# Designing a minibinder for an archaeal luciferase-like protein

The target is a luciferase-like domain-containing protein from Archaea.

Target sequence: MRFILSGLGNWYNGWGLTDQAVQLADKLGFWGAVIPDHYMWAEAYGQPQKDSTLESWIALTYLAAKTQKIKLGTIVTPIPFRPPAMLAKMVATMDVLSSGRAILGVGAGWSQTEFEGYSTWDDSKTRVDKTQEGVELILQLWQKPQVDFKGKFYHAKGAILDPKPIQKPHPPLMFGGVGTRMLQLAGQYSDICHIPPWVHVPTEKARSIVKQEARRFHREDKIVFAAGSVANRDPKFDLKAVGQDVERAANDGALYYIAPLHKTGFLDNMKEFAKNVIPSFSGLD

Starting binder: GELEKGKIKVNLVAEENDDLRPKNFALQELEQIDDDEYEVVLIEVDEDDDDLDEDYNMTITVTGTVSITDDGDLIVKVPEELLLDILSY

In silico complex, binder last:
Amino acid sequence: MRFILSGLGNWYNGWGLTDQAVQLADKLGFWGAVIPDHYMWAEAYGQPQKDSTLESWIALTYLAAKTQKIKLGTIVTPIPFRPPAMLAKMVATMDVLSSGRAILGVGAGWSQTEFEGYSTWDDSKTRVDKTQEGVELILQLWQKPQVDFKGKFYHAKGAILDPKPIQKPHPPLMFGGVGTRMLQLAGQYSDICHIPPWVHVPTEKARSIVKQEARRFHREDKIVFAAGSVANRDPKFDLKAVGQDVERAANDGALYYIAPLHKTGFLDNMKEFAKNVIPSFSGLD
Amino acid sequence: GELEKGKIKVNLVAEENDDLRPKNFALQELEQIDDDEYEVVLIEVDEDDDDLDEDYNMTITVTGTVSITDDGDLIVKVPEELLLDILSY
């Protein structure tokens, strides 16, 4: 089982702690670390000036320069936030500069205030349809020498994305399975599917939807699941309970675990997790 | 505005931090599971959108305490870390 550090970002632990945590995780044997992809926290605080954010892909590229082995990515990037061709270029650039360590977390977005501030707000169906089309364009740009693309929402004419990503066939896509249609898209495109515990669709049903769609695209053996969550819901860090949840996730067939560490004592919680949990599950790939 | 099923406005808040206030949820289902505790199914609402669809709109299940505002909206209180988990995504 591979472990992904989460709970990183300006509003959880501030930038200084995030920088320290990611460098420590690189040394402790975490496979990856992921941050939220947000322009502002208006929805979280009602007033965006209370907390600040960094642009996520620039921040990830900075963190890549401070680390050697850990994979770095988002949980998750709303595909409609940015032109998909620009996103493809940004992720490929980070992948090259990090020697093949980018992870693109994929979602459709949910924050109306954020989209109105930085992009275009659409209804949920349109945002999901844009996500599918955007992923198709991104994959073509990463894999083809030149791209002409004429979609419903996105267009490219004579686009060349070079250098290509280091990772082959491309950087891992990690979909967030937050609705039936996004679960189906995970089956079609995803390398890793994370189903958060707060999603209404029960996990077993959600995994079945993903696998059924993957089967239609001859990809059922290409998709793995991530368990765990972005933040610890228990106000006290209980390593025994976390270890039991990791064991449950492994027994249910998850190959990735997003480690939800409590924000209080975060660096110490990382050390305890790496010492007492990771070794027991590192041979379960 | 006021909605029928999937149309009752819900303020999802942290038990100890009212500053964490996502604004775009409506009630889908409500089930009492203990004296003060409810299982609540919430669906993301688009502004002025009457076409809510669980296939596309983000739909979540949380456990929390429930009260009603003077305006008839629901307040659902959940642990701060759960709300942060949802909002990070």
């Amino acid at each position: 089982m591979r472990f992904i550090l989460s709970g990183l970002g300006n509003w959880y632990n501030g930038w200084g702690l995030t920088d320290q945590a990611v460098q420590l995780a690189d040394k402790l044997g975490f496979w990856g670390a992921v941050i939220p992809d947000h322009y502002m926290w208006a929805e979280a605080y009602g007033q965006p000036q209370k907390d600040s954010t960094l642009e996520s892909w620039i921040a990830l590229t900075y963190l890549a320069a401070k680390t050697q082995k850990i994979k770095l990515g988002t949980i998750v990037t709303p595909i409609p936030f940015r032109p998909p061709a620009m996103l493809a270029k940004m992720v490929a650039t980070m992948d090259v500069l990090s020697s093949g360590r980018a992870i693109l977390g994929v979602g459709a977005g949910w924050s109306q205030t954020e989209f109105e501030g930085y992009s275009t707000w659409d209804d949920s169906k349109t945002r999901v349809d844009k996500t599918q089309e955007g992923v198709e364009l991104i994959l073509q740009l990463w894999q083809k020498p030149q791209v002409d693309f004429k979609g419903k929402f996105y267009h490219a004419k004579g686009a060349i994305l070079d250098p290509k990503p280091i990772q082959k066939p491309h950087p891992p896509l990690m979909f967030g399975g937050v609705g039936t249609r996004m679960l189906q898209l995970a089956g079609q495109y995803s390398d890793i599917c994370h189903i958060p515990p707060w999603v209404h669709v029960p996990t077993e049903k959600a995994r079945s939807i993903v696998k059924q769609e993957a089967r239609r695209f001859h990809r059922e053996d290409k998709i793995v699941f991530a368990a765990g969550s972005v933040a610890n819901r228990d106000p006290k860090f209980d390593l025994k309970a976390v270890g039991q949840d990791v064991e449950r996730a492994a027994n249910d067939g998850a190959l990735y675990y997003i480690a939800p560490l409590h924000k209080t004592g975060f660096l110490d919680n990382m050390k305890e997790f790496a010492k007492n949990v990771i070794p027991s599950f590192s041979g379960l790939d | 505005g006021e909605l029928e099923k999937g149309k009752i406005k819900v303020n999802l808040v942290a038990e100890e931090n009212d500053d964490l206030r996502p604004k775009n949820f409506a009630l889908q289902e409500l089930e009492q599971i203990d004296d003060d505790e409810y299982e609540v199914v919430l669906i993301e609402v688009d502004e002025d959108d009457d076409d809510l669809d669980e296939d596309y709109n983000m739909t979540i299940t949380v456990t929390g305490t429930v009260s009603i505002t003077d305006d008839g909206d629901l307040i659902v209180k959940v642990p701060e870390e759960l709300l942060l988990d949802i909002l990070s995504y």

All structures and outcomes here come from comparing computed models, not from measurements.

## The binder's helix and the contacts around target Trp110

The first variant combines Thr59Ser, Ile86Thr and Ser88Leu, and is predicted to bind more weakly than the starting template. On a binder strand, Ser59 keeps the backbone hydrogen bond to target His200 but loses threonine's packing there. In the helix, Thr86 still touches target Trp198, though with a smaller, more polar side chain. Leu88 reaches target Trp11, Tyr12 and Trp41 but gives up a backbone hydrogen bond to His38. Any of these could be responsible.

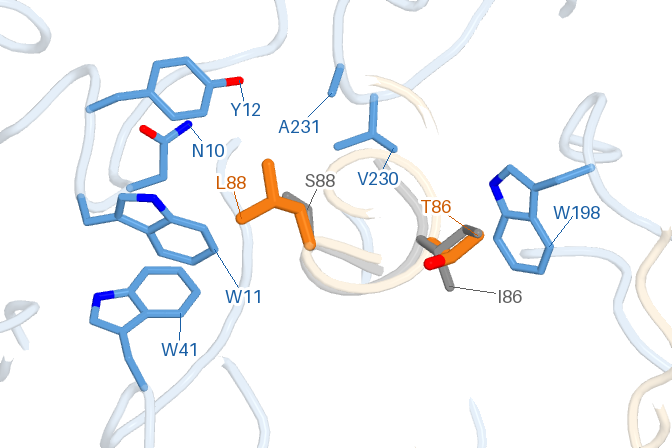
Ser88Leu and Ile86Thr near target Trp11, Tyr12, Trp41 and Trp198, with old side chains gray, new ones orange and target residues blue. Here and below, any dashes link polar atoms that lie close in one sampled model; a bond that most other predictions lack is treated as absent in the text.

Pro22Met is predicted to strengthen binding. This strand proline has no consistent contact with the target, whereas methionine packs against target Trp110. A long, flexible nonpolar side chain suits an indole ring, which probably explains the gain. Binder Glu81 also picks up a salt bridge to target Lys263. This variant becomes the template.

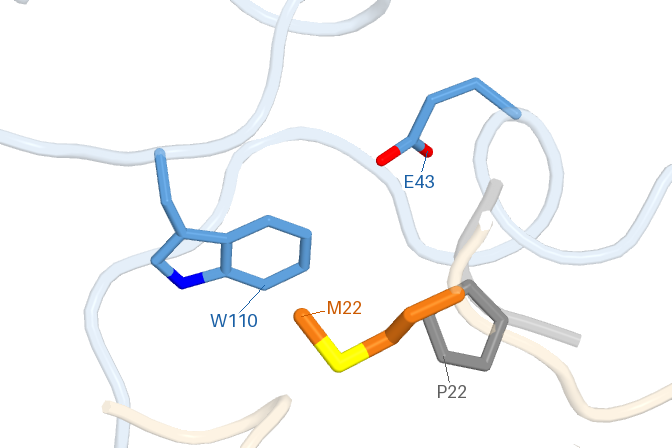
Pro22Met with target Glu43 and Trp110.

With Met22Phe, Asp85Glu and Tyr89Asn together, the design is expected to be a weaker binder. Phe22 still meets target Trp110, and Glu85 in the helix hydrogen bonds to target Trp198 and Ser229. The likeliest cost is at the binder's C-terminus. Tyr89 fills a pocket lined by target Ile75, Val76, Gly176, Val178, Pro196 and Trp198 and hydrogen bonds to His194, while the shorter asparagine retains only the Trp198 contact.

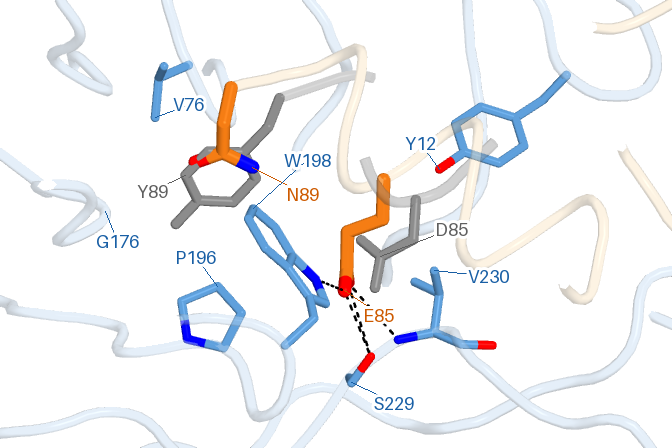
Tyr89Asn and Asp85Glu with target Val76, Pro196, Trp198, Ser229 and Val230.

Met58His is predicted to weaken binding. From a binder loop, methionine spans target Trp110, Val178 and Trp198, but histidine touches only Val178. A polar, less adaptable ring seems a poor fit for this hydrophobic patch.

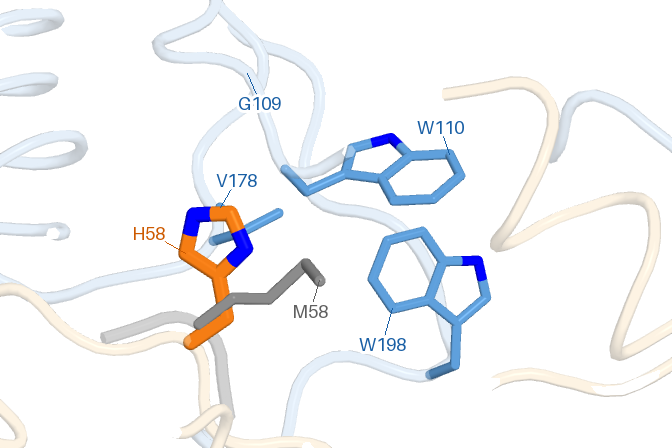
Met58His with target Trp110, Val178 and Trp198.

## The target's Ser124 helix and the binder's C-terminal end

The combination of Val41Phe, Glu44Asp and Asn57Asp is predicted to bind far more weakly. Binder Glu44, on a strand, hydrogen bonds to target Ser124 and forms a salt bridge with Arg127. Aspartate has the same charge but less reach, and loses both. Phe41, also on a strand, still packs against target His200, and loop residue Asp57 keeps its hydrogen bond to Ser124 but not the packing. Binder Tyr89 also loses hold of target Val76. The shortened acid is a plausible cause, though it is not tested alone.

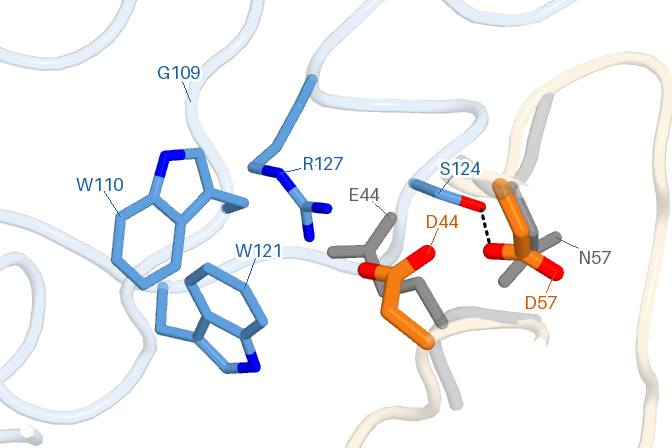
Glu44Asp and Asn57Asp with target Trp110, Ser124 and Arg127.

Leu87Pro, in the binder's helix, gives a design expected to be a weaker binder. Proline retains the backbone hydrogen bond to target His38 and the contact with Trp110, but no longer reaches Tyr45. Binder Met58 slips off Trp110, and Tyr89 off target Val76. Proline lacks an amide hydrogen and restricts the backbone, so it may distort the end of the helix.

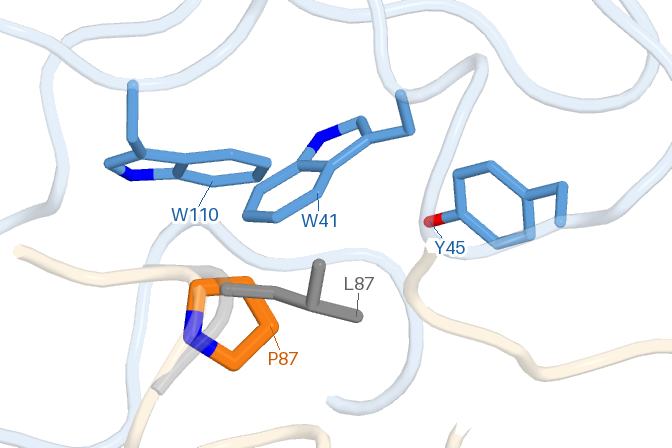
Leu87Pro with target Trp41, Tyr45 and Trp110.

Making Glu44Gly, Tyr56Gly and Leu82Phe at once is predicted to weaken binding greatly. Gly44 has no side chain to offer target Ser124 or Arg127. The binder's loop also loses the Tyr56 ring, which lies against target Ser124, Lys125, Val128 and Arg181. In the helix, Phe82 keeps leucine's contact with target Trp198 and adds Arg233, which apparently cannot compensate.

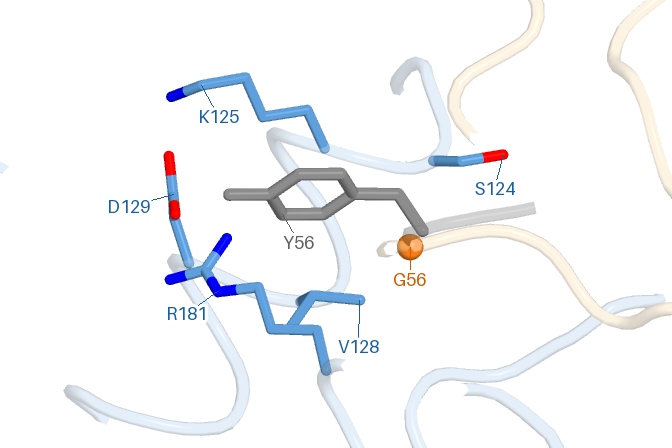
Tyr56Gly with target Ser124, Lys125, Val128 and Arg181.

Tyr56Gly alone is also predicted to bind more weakly, though less severely. Glycine only grazes target Ser124 and Val128, and the binder's Glu44 and Glu47 lose hydrogen bonds to target Ser124 and Gln112. The ring probably both covers this surface and steadies its neighbors. The larger drop in the previous variant suggests that Glu44Gly, Leu82Phe or both add a further cost.

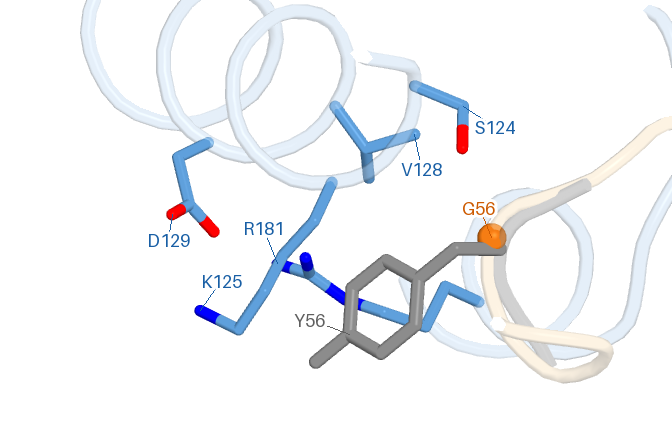
Tyr56Gly beside target Ser124, Lys125, Val128, Asp129 and Arg181.

## The surface around target Trp11, Trp41 and Lys50

Leu20Val leaves predicted binding about the same. This strand leucine rests on target Trp11, which the shorter valine does not reliably reach. That contact appears dispensable, and the template keeps leucine.

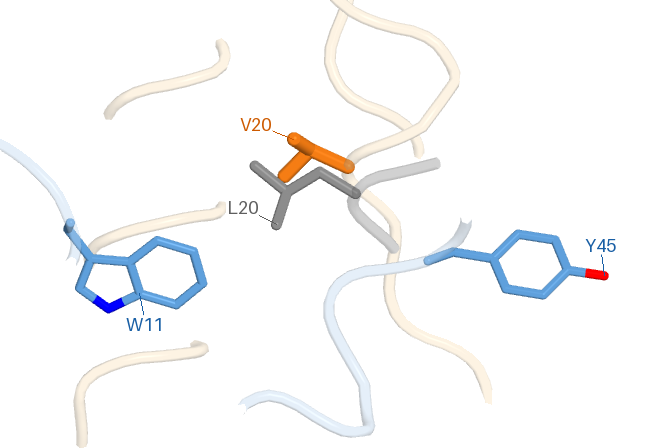
Leu20Val with target Trp11 and Tyr45.

The variant carrying Asn17Asp, Asp85Glu and Leu87Met is predicted to bind more tightly. Loop residue Asn17 has no lasting target contact, but aspartate's charge allows a salt bridge with target Lys50. Where Asp85 packs against target Trp198, Val230 and Ala231, the longer glutamate hydrogen bonds to Trp198, Ser229 and the Val230 backbone. Met87 trades target Tyr45 for Trp41, keeps its contacts with His38 and Trp110, and adds a backbone hydrogen bond to the latter.

The gain cannot be assigned to one mutation, and all three enter the template. Glu85 makes the same contacts in the earlier Tyr89Asn combination, which hints that it was not the problem there.

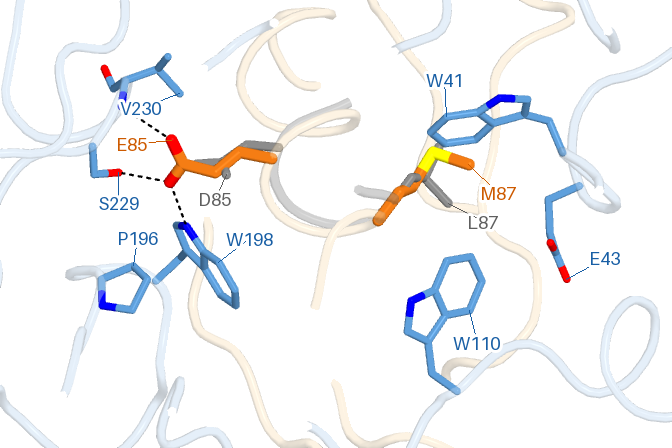
Asp85Glu and Leu87Met with target Trp41, Trp110, Trp198, Ser229 and Val230.

## The binder's central loop and the polar rim

Tyr56Phe is predicted to bind about as well as the template. Phenylalanine covers the same target residues, Ser124, Lys125, Val128 and Arg181. Together with the glycine result, this suggests that the ring matters and the hydroxyl does not. Tyrosine stays.

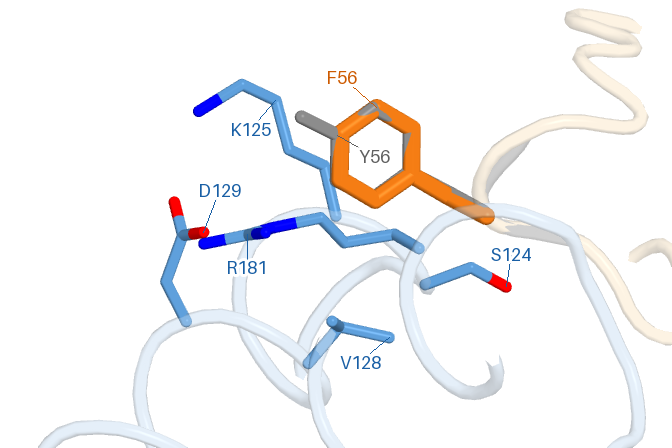
Tyr56Phe with target Ser124, Lys125, Val128 and Arg181.

Reversing a charge in the binder's helix with Glu81Arg makes no clear difference to predicted binding. Glutamate's salt bridge to target Arg233 and hydrogen bond to the Lys263 backbone disappear. Arginine instead hydrogen bonds to the backbones of target Asp234 and Pro260, while binder Glu37 takes over the pairing with Arg233. The exchanges seem to balance, and the mutation is not kept.

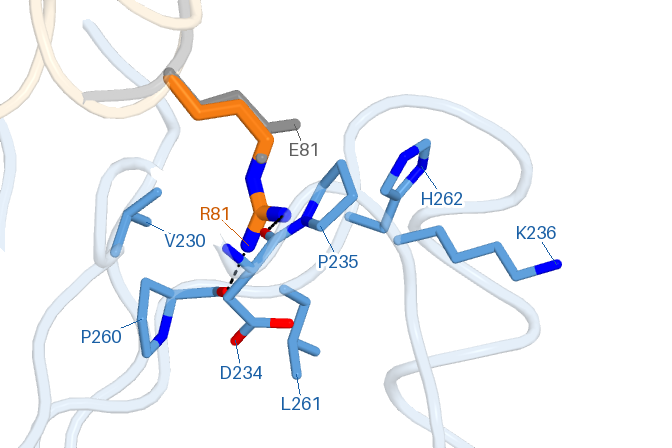
Glu81Arg with target Val230, Asp234, Pro260 and His262.

Glu44Asp, Glu54Ile and Ile60Val together are predicted to weaken binding. Aspartate again falls short of bonding with target Ser124 and Arg127. Loop position 54 hardly meets the target with either side chain, and strand residue Val60 still packs against target Trp198. Suspicion falls on position 44, although the smaller valine could contribute.

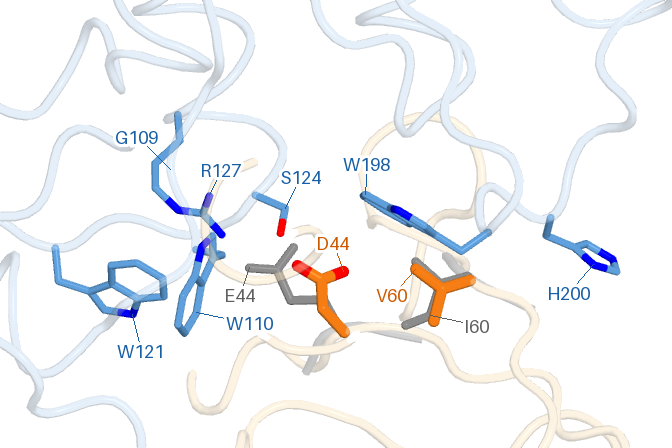
Glu44Asp and Ile60Val with target Ser124, Arg127, Trp198 and His200.

With Asn57Gly, predicted binding is essentially unchanged. The binder's loop loses asparagine's packing and hydrogen bond with target Ser124, and Glu44 loses its bond to that serine too. These bonds may be worth little because water can replace them, which would make the Arg127 salt bridge the more important job of Glu44. The template keeps asparagine.

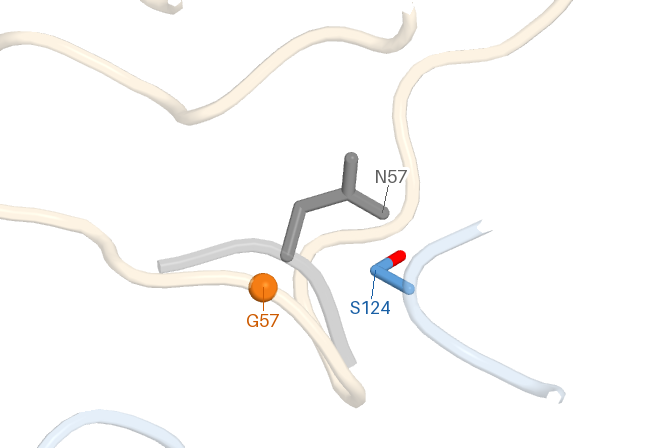
Asn57Gly with target Ser124.

Glu47Leu, Asp48Asn and Thr61Ser together are expected to bind much like the template and are not carried forward. In a binder loop, Leu47 replaces a marginal contact with target Gln112 by packing against Trp121 and Asp122, while position 48 stays clear of the target. On the strand, Ser61 preserves both the backbone hydrogen bond to target Trp198 and the hydrogen bond to His200, so threonine's methyl group may be unnecessary.

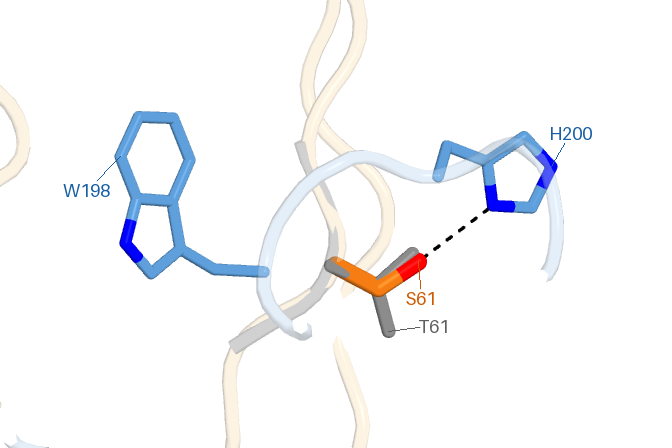
Thr61Ser with target Trp198 and His200.

## The whole interface

The best design carries Asn17Asp, Pro22Met, Asp85Glu and Leu87Met. It is predicted to bind more tightly than the starting binder, and its interface is modelled with confidence.

Final sequence: GELEKGKIKVNLVAEEDDDLRMKNFALQELEQIDDDEYEVVLIEVDEDDDDLDEDYNMTITVTGTVSITDDGDLIVKVPEELLLEIMSY

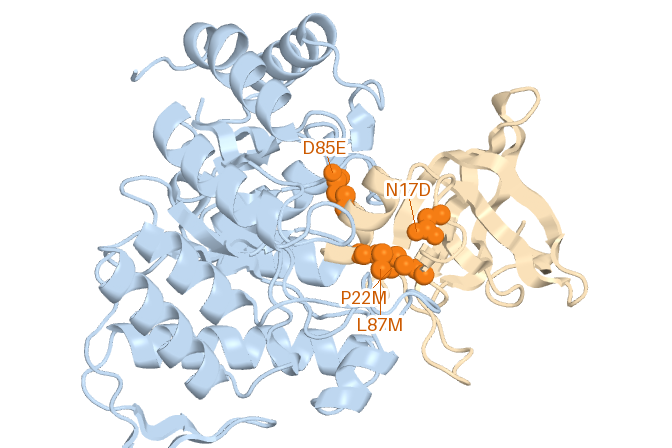
The final complex, with the target pale blue, the binder pale orange and the side chains that differ from the start as orange spheres.

The predictions favor flexible nonpolar side chains around target Trp110, most clearly methionine at binder positions 22 and 58. They also favor an aromatic ring at binder position 56, against target Val128 and Arg181. Binder strand residues 59 and 61 pair with the backbone of target His200 and Trp198 in the best design.

Evidence from combined mutations supports keeping binder Tyr89 in its pocket and Glu44 within reach of target Arg127. The binder's Asp17, Glu85 and Met87 are favored as a set, facing target Lys50, Ser229 and Trp41 respectively. Binder positions 20, 57 and 81 tolerate the substitutions tried, as do 47, 48 and 61 together.

The models argue against glycine at binder position 56, histidine at 58 and proline at 87, and probably against shortening the side chains at 44 or 89.